Substitutions in a nanobody designed against Helicobacter pylori RelE

The target is the addiction module toxin RelE from Helicobacter pylori: MLMIETSKKFDKDLKILVKNGFDLKLLYKVVENLAKEQPLAPKYKDHPLKGALKDFRECHLKPDLLLVYQIKKQENTLFLVRLGSHSELF

The starting binder is a 120-residue nanobody: QVQLVESGGGMVQPGGSLRLSCAASGFIHLLSVLSWVRRAPGKGPEWVSYIELLGGRTIYADSVKGRFTISRDNAKNTLYLQMNSLKPEDTALYYCARSQLLAPDRPDYWGQGTQVTVSS

The site spans RelE's N-terminal strand, M3 to T6, and the helical surface beside it, including K8, D11, L14, V18, L24, Y28 and E32. The nanobody's CDR1 lies along the stretch from I4 to K15, CDR2 covers the hydrophobic patch around L14 and L24, and CDR3 bridges the strand and the Y28 helix. Numbering is sequential along each chain and follows no antibody scheme. All structures and outcomes here come from a predictive model, not from measurement, and real binding may differ.

1. The first mutant is L30I/L54Y/Q100M. In the starting design, L30 in CDR1 meets target D11 and K15, L54 in CDR2 covers target L14, V18 and L24, and Q100 in CDR3 rests on target M3 while hydrogen bonding to the I4 backbone. The mutant ranks far worse, and the model cannot place it reliably. With all three loops altered, no single substitution can be blamed.

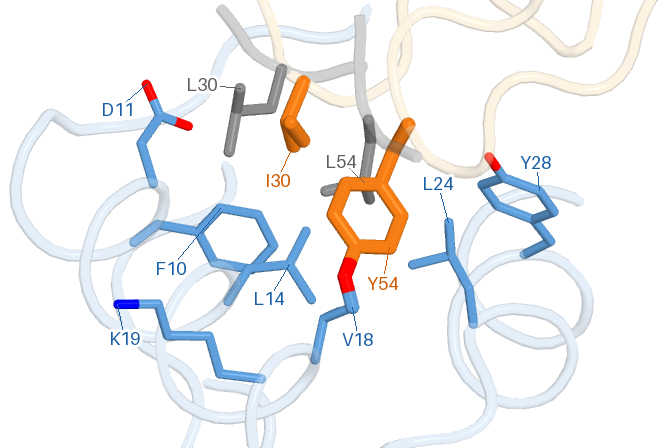
L54Y and L30I near target D11, L14, V18 and L24, with old side chains in gray, new ones in orange and target residues in blue. Each close-up shows one of several predicted models, with close polar atoms joined by dashes; a bond that most other predictions lack is treated as absent in the text.

2. H29Y/L31V/Q100Y replaces both residues that hydrogen bond to the target I4 backbone, H29 and Q100, along with L31, which only grazes a largely hydrophobic group including target F10, L14 and L80. The calculation strongly disfavors it. No dependable pose emerges, though two tyrosines may simply crowd the strand.

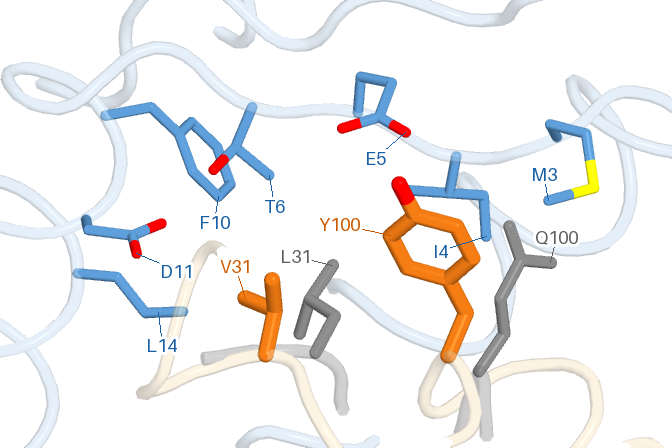
Q100Y and L31V, laid onto the earlier design's pose, near target M3, I4, T6 and F10.

3. Q100L/L102M stays within CDR3, where Q100 contacts target M3 and I4, and L102 touches target I4 and E32. Predicted affinity is lower. L100 leans on target I4 without the hydrogen bond or the M3 contact, M102 exchanges target E32 for Y28, and binder L31 reaches target L14. Leucine may suit the polar strand edge poorly, but the flexible methionine could also contribute.

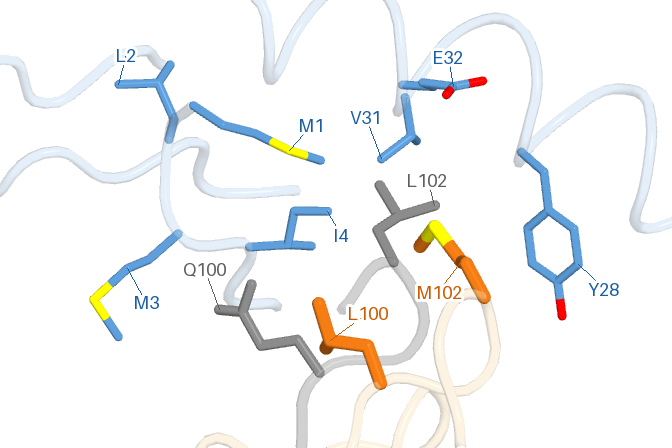
L102M and Q100L beside target M3, I4, Y28 and E32.

4. F27Y/L54F/L102K alters the residues lying on target K8, the L14 patch and the I4/E32 pair, respectively. The predicted effect is strongly negative, with no trustworthy pose to inspect. Lysine could in principle pair with target E32, but a charge beside I4 may be costly, as may a ring at binder position 54.

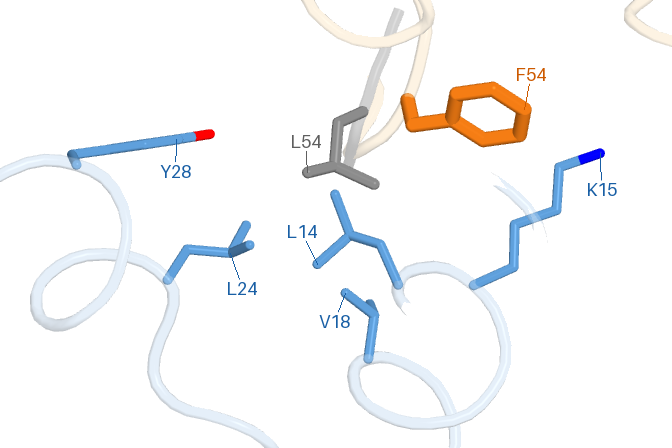
L54F, laid onto the earlier design's pose, among target L14, V18 and L24.

5. In H29S/A103D/D105E, only H29 has steady partners beforehand: target E5, T6 and the I4 backbone. The ranking is essentially unchanged, so the starting design remains the current lead. S29 hydrogen bonds to target T6, which binder L31 now also touches, while D103 and E105 make no lasting contact. One polar contact with the strand apparently stands in for another.

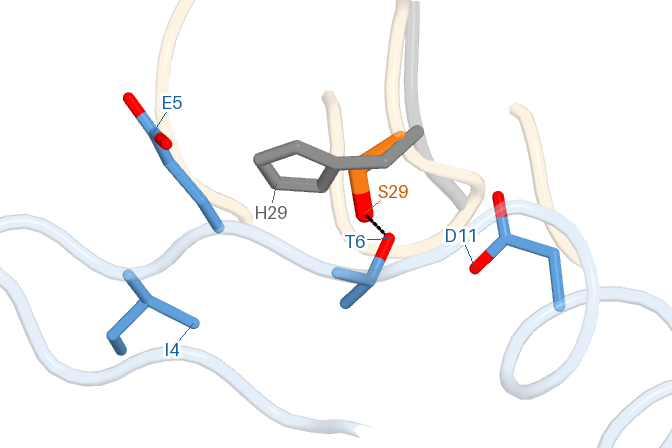
H29S next to target I4, E5 and T6.

6. F27L/L54V/Q100Y shrinks the side chains on target K8 and the L14 patch, and enlarges the one on target M3 and I4. It is predicted to weaken binding greatly. The placement is too uncertain to read contacts from, so a short valine and a bulky tyrosine are only possible explanations.

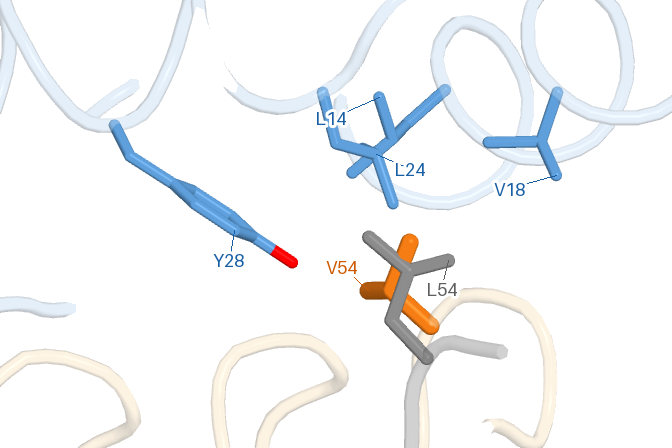
L54V facing target L14, V18, L24 and Y28.

7. Q100W/L102N changes two CDR3 neighbors of target I4, the glutamine bonded to its backbone and the leucine lying between it and E32. This mutant ranks far below the current lead and finds no convincing pose. Plausibly tryptophan is too large for the strand edge, while asparagine offers little hydrophobic cover.

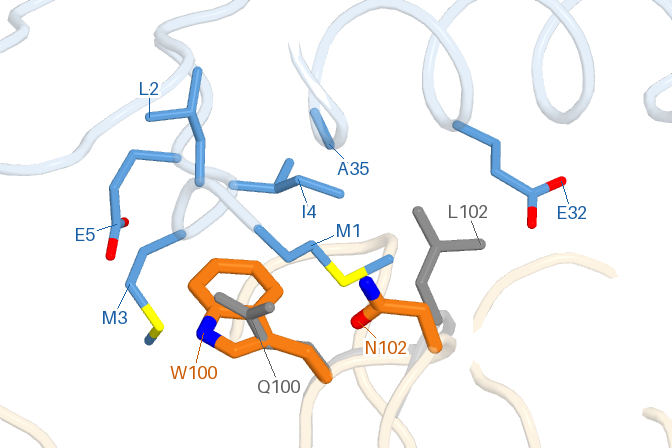
L102N and Q100W, laid onto the earlier design's pose, near target M3, I4 and E32.

8. L101I is a single substitution at the CDR3 residue resting against target Y28. It is favored by the calculation and becomes the current lead. I101 has the same partner, so the contacts do not explain the gain. Its beta branch may fit the ring better or restrain the loop.

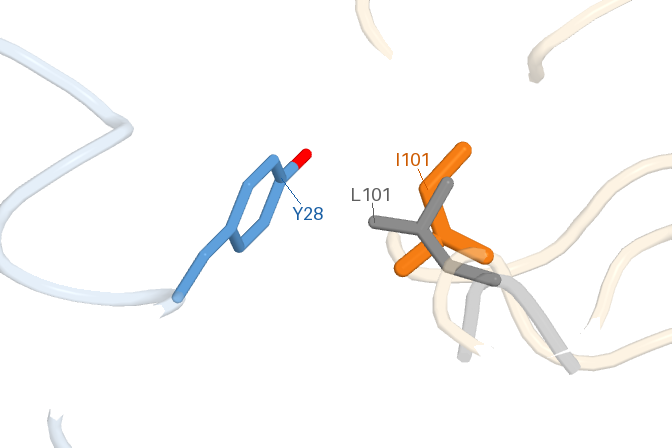
L101I against target Y28.

9. D105H replaces a CDR3 aspartate with no persistent target contact. The predicted effect is neutral, and the substitution is not kept. Histidine finds no partner either, which suggests that this position matters little to the interface.

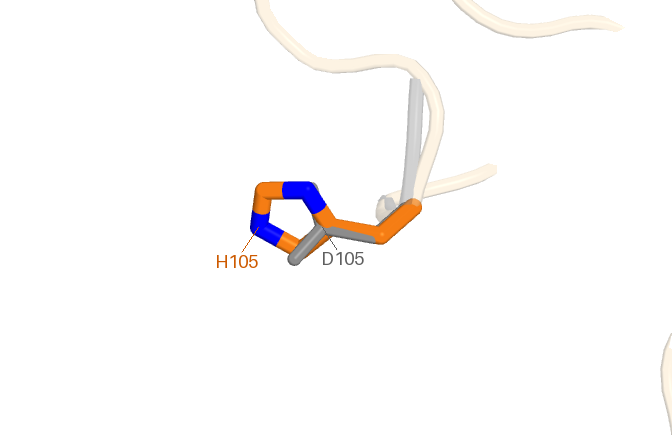
D105H, with no target residue close enough to be drawn.

10. Q100Y/R106L pairs a change at the glutamine on target M3 and I4 with one at an arginine lacking any steady partner. The mutant ranks worse. Y100 keeps only a nonpolar contact with target I4, and binder L102 loses target V31 and E32. New contacts, including a salt bridge from binder R98 to target E5, do not compensate. The ring probably shifts CDR3, although R106L may play a part.

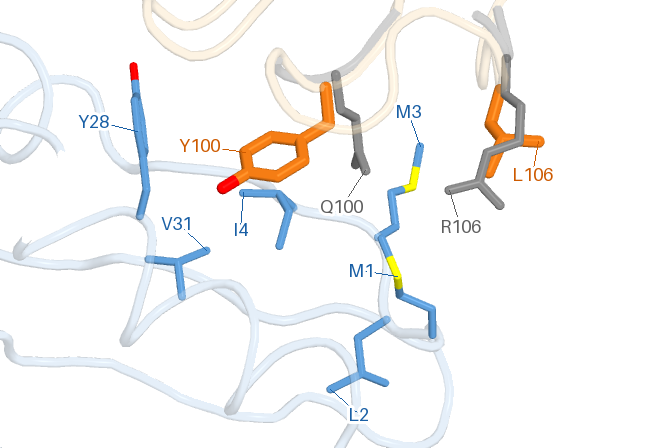
Q100Y and R106L with target M3, I4, Y28 and V31.

11. H29S now comes alone, removing the histidine that lies along target E5 and T6 and bonds to the I4 backbone. Predicted affinity stays about level, and the current lead is retained. Serine again hydrogen bonds to target T6, binder L31 touches the same threonine, and binder R98 pairs with target E5. The imidazole therefore seems dispensable.

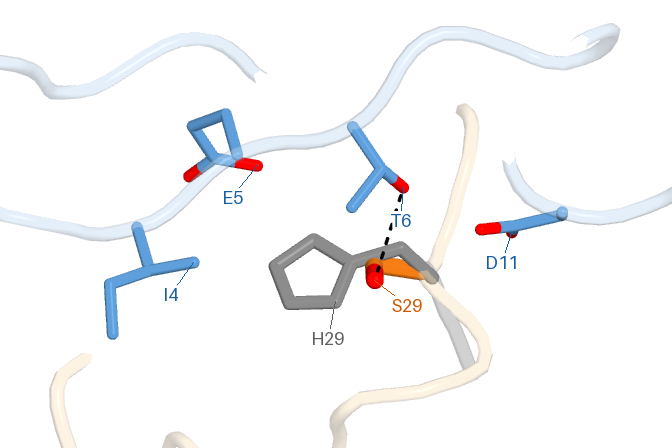
H29S alongside target I4, E5, T6 and D11.

12. H29N/Q100S/I101V shortens both residues bonded to the target I4 backbone and the one on target Y28. The calculation shows no clear preference, so nothing is carried forward. N29 hydrogen bonds to target E5, V101 stays on target Y28, and S100 scarcely reaches target I4. The glutamine's hydrogen bond appears not to be essential, though the salt bridge gained between binder R98 and target E5 may offset its loss.

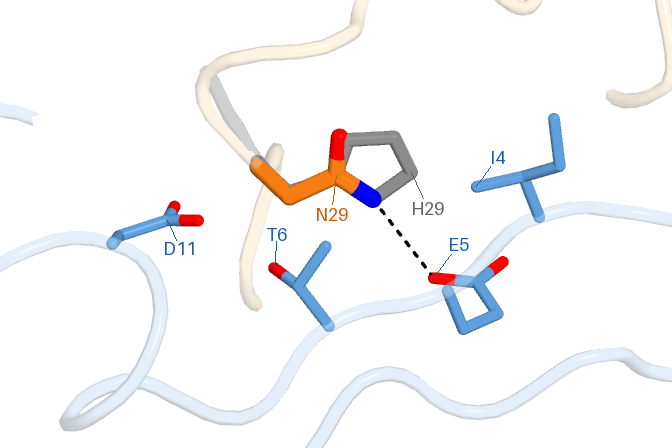
H29N near target I4, E5 and T6.

13. L31F/I101V enlarges the leucine hovering over target F10, L14 and L80, and trims the isoleucine on target Y28. The predicted effect is negative. F31 reaches target I4, F10, L27, Y28, V31 and L80, but V101 almost leaves target Y28, binder L54 loses target V18, and binder L102 loses target V31. The ring may fill this hollow at the expense of the neighboring loops' fit.

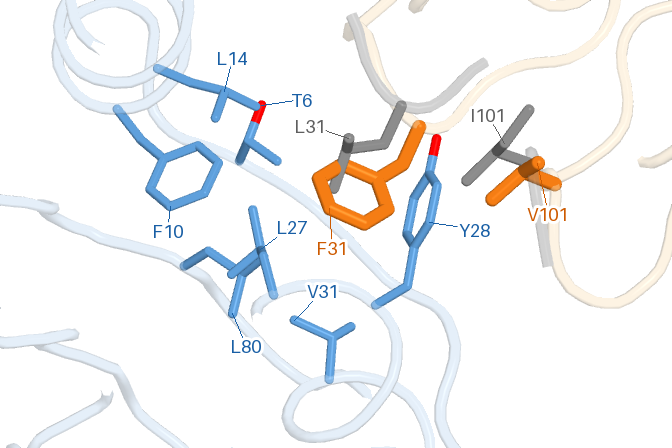
L31F and I101V among target F10, L27, Y28, V31 and L80.

14. F27Q replaces the CDR1 ring that lies against target S7 and K8 in the current lead. It is predicted to weaken binding. Q27 retains only target K8, the backbone of binder L30 loses its hydrogen bond to target D11, and binder L102 leaves target Y28. Glutamine likely gives up the ring's broad surface without supplying a polar interaction in return.

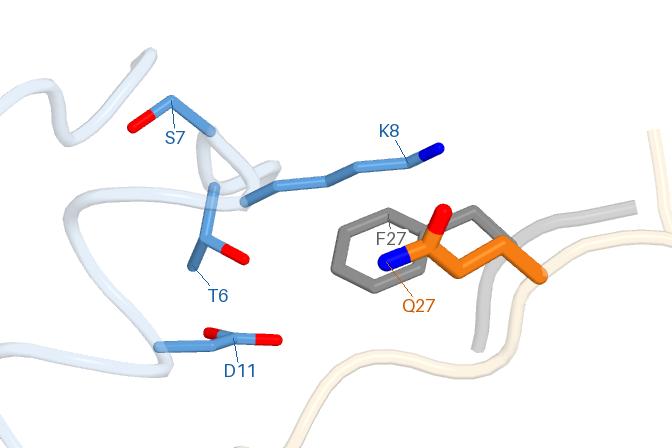
F27Q beside target S7, K8 and D11.

15. H29N/L53V/G55L changes the histidine on the target strand and two CDR2 residues without stable target contacts. Predicted affinity is higher, and all three substitutions join I101 in the current lead. L55 now meets target L24, N29 and binder L31 touch target T6, and V53 has no partner. Wider coverage of the hydrophobic patch is the likeliest reason, especially as the hydrogen bond from position 29 is lost, but G55L is not tested alone.

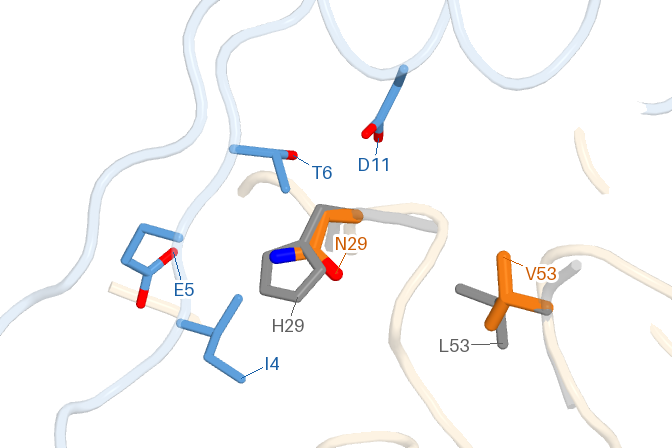
H29N and L53V with target I4, E5, T6 and D11.

16. L54F/L55F puts rings in place of the two leucines that together cover target L14, V18 and L24. The mutant ranks far worse. Yet F54 adds target K15, F55 adds target V18, and binder R98 and Q100 gain polar contacts with the target's N-terminal segment. The contacts do not account for the result; adjacent rigid rings may fit only with strain.

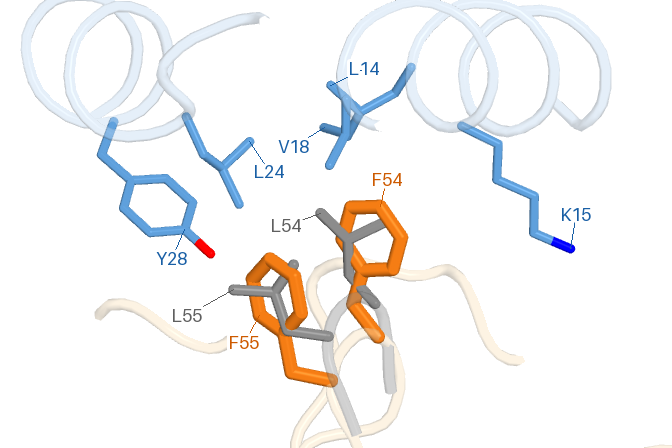
L54F and L55F over target L14, K15, V18 and L24.

17. F27R/L102I alters F27, now on target S7, K8 and D11, and L102, now on target Y28, V31 and E32. The predicted effect is positive, making this the current lead. R27 forms a salt bridge with target D11 and hydrogen bonds to the backbone and side chain of T6, while I102 sits against target M1, I4 and E32. Binder N29 and Q100 gain bonds to the target backbone, although L30 loses its bond to target D11 and L54 leaves target V18. Arginine plausibly has the reach and charge that glutamine lacks, but the two substitutions cannot be separated.

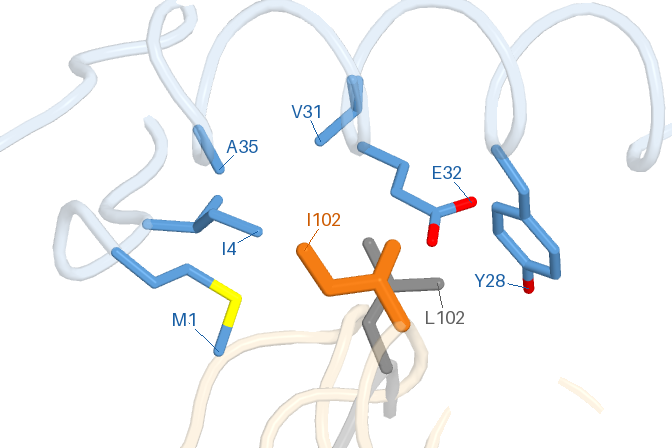
L102I among target M1, I4, Y28 and E32.

18. L30F/L31V/R106G changes the leucine on target D11 and K15, its loosely engaged neighbor, and a CDR3 arginine with no regular partner. Predicted affinity is much lower. F30 keeps both partners and regains the backbone bond to target D11, but V31 withdraws from the hydrophobic hollow. Binder N29 and Q100 lose their bonds to target I4 and L2, respectively. CDR1 may be seated less well, and glycine may also loosen CDR3.

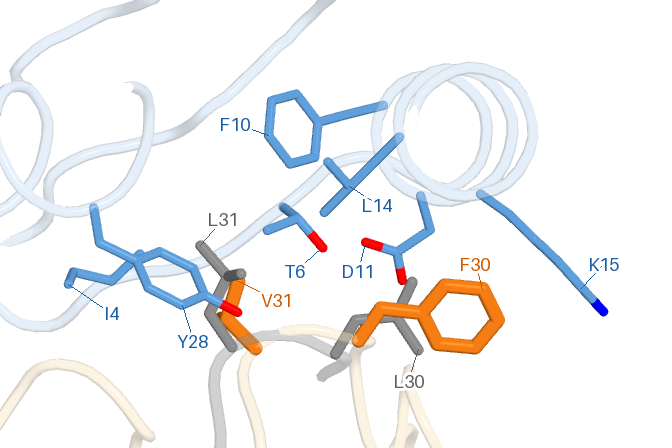
L30F and L31V near target T6, F10, D11 and K15.

19. L30I/L54V/I101L makes conservative changes at the residues on target D11/K15, L14/L24 and Y28, respectively. The calculation disfavors it. Those contacts persist and I30 adds target F10 and L14, but CDR3 loses contacts with target M1, L2 and M3. Reversing L101I probably explains some of the drop, and the shorter valine may add to it.

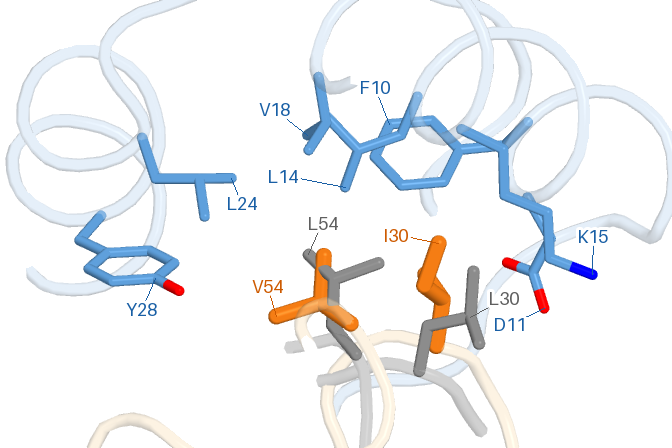
L30I and L54V against target D11, L14, K15 and L24.

The best design overall carries F27R/H29N/L53V/G55L/L101I/L102I, ranks far better than the start, and has a confidently predicted interface: QVQLVESGGGMVQPGGSLRLSCAASGRINLLSVLSWVRRAPGKGPEWVSYIEVLLGRTIYADSVKGRFTISRDNAKNTLYLQMNSLKPEDTALYYCARSQIIAPDRPDYWGQGTQVTVSS

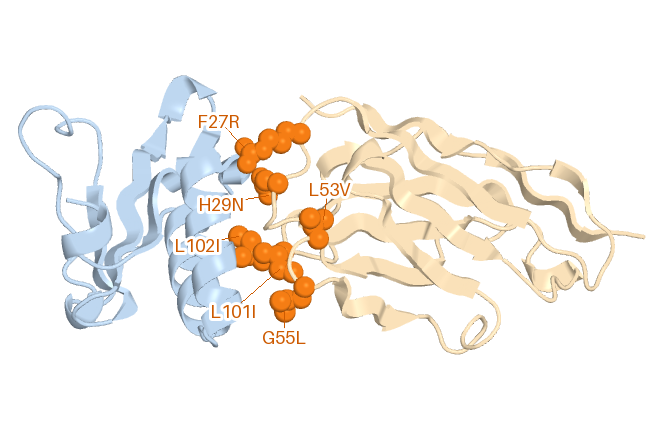
The whole final complex, with the target pale blue, the binder pale orange and side chains that differ from the start as orange spheres.

Against this face of RelE, the predictions favor polar groups along the N-terminal strand and aliphatic side chains on the helices. In CDR1, that means arginine at 27, reaching target T6 and D11, and a polar residue at 29, where histidine, serine and asparagine all appear acceptable. Leucine remains the best-supported choice at binder positions 30 and 31, and at 54 and 55 over target L14 and L24. In CDR3, glutamine at 100 bonds to the target backbone, with serine apparently tolerated, and isoleucines at 101 and 102 cover target Y28, M1, I4 and E32. Of the retained substitutions, only L101I is shown to help on its own.

The calculations disfavor glutamine at binder position 27, and mutants carrying aromatic rings at 30, 31, 54 or 55, valine at 54, large hydrophobic residues at 100, or lysine or asparagine at 102, although most of this evidence comes from combined substitutions. Bulk that merely adds contacts does not raise predicted affinity here; the favored side chains seem to be those that let all three loops sit on the target together.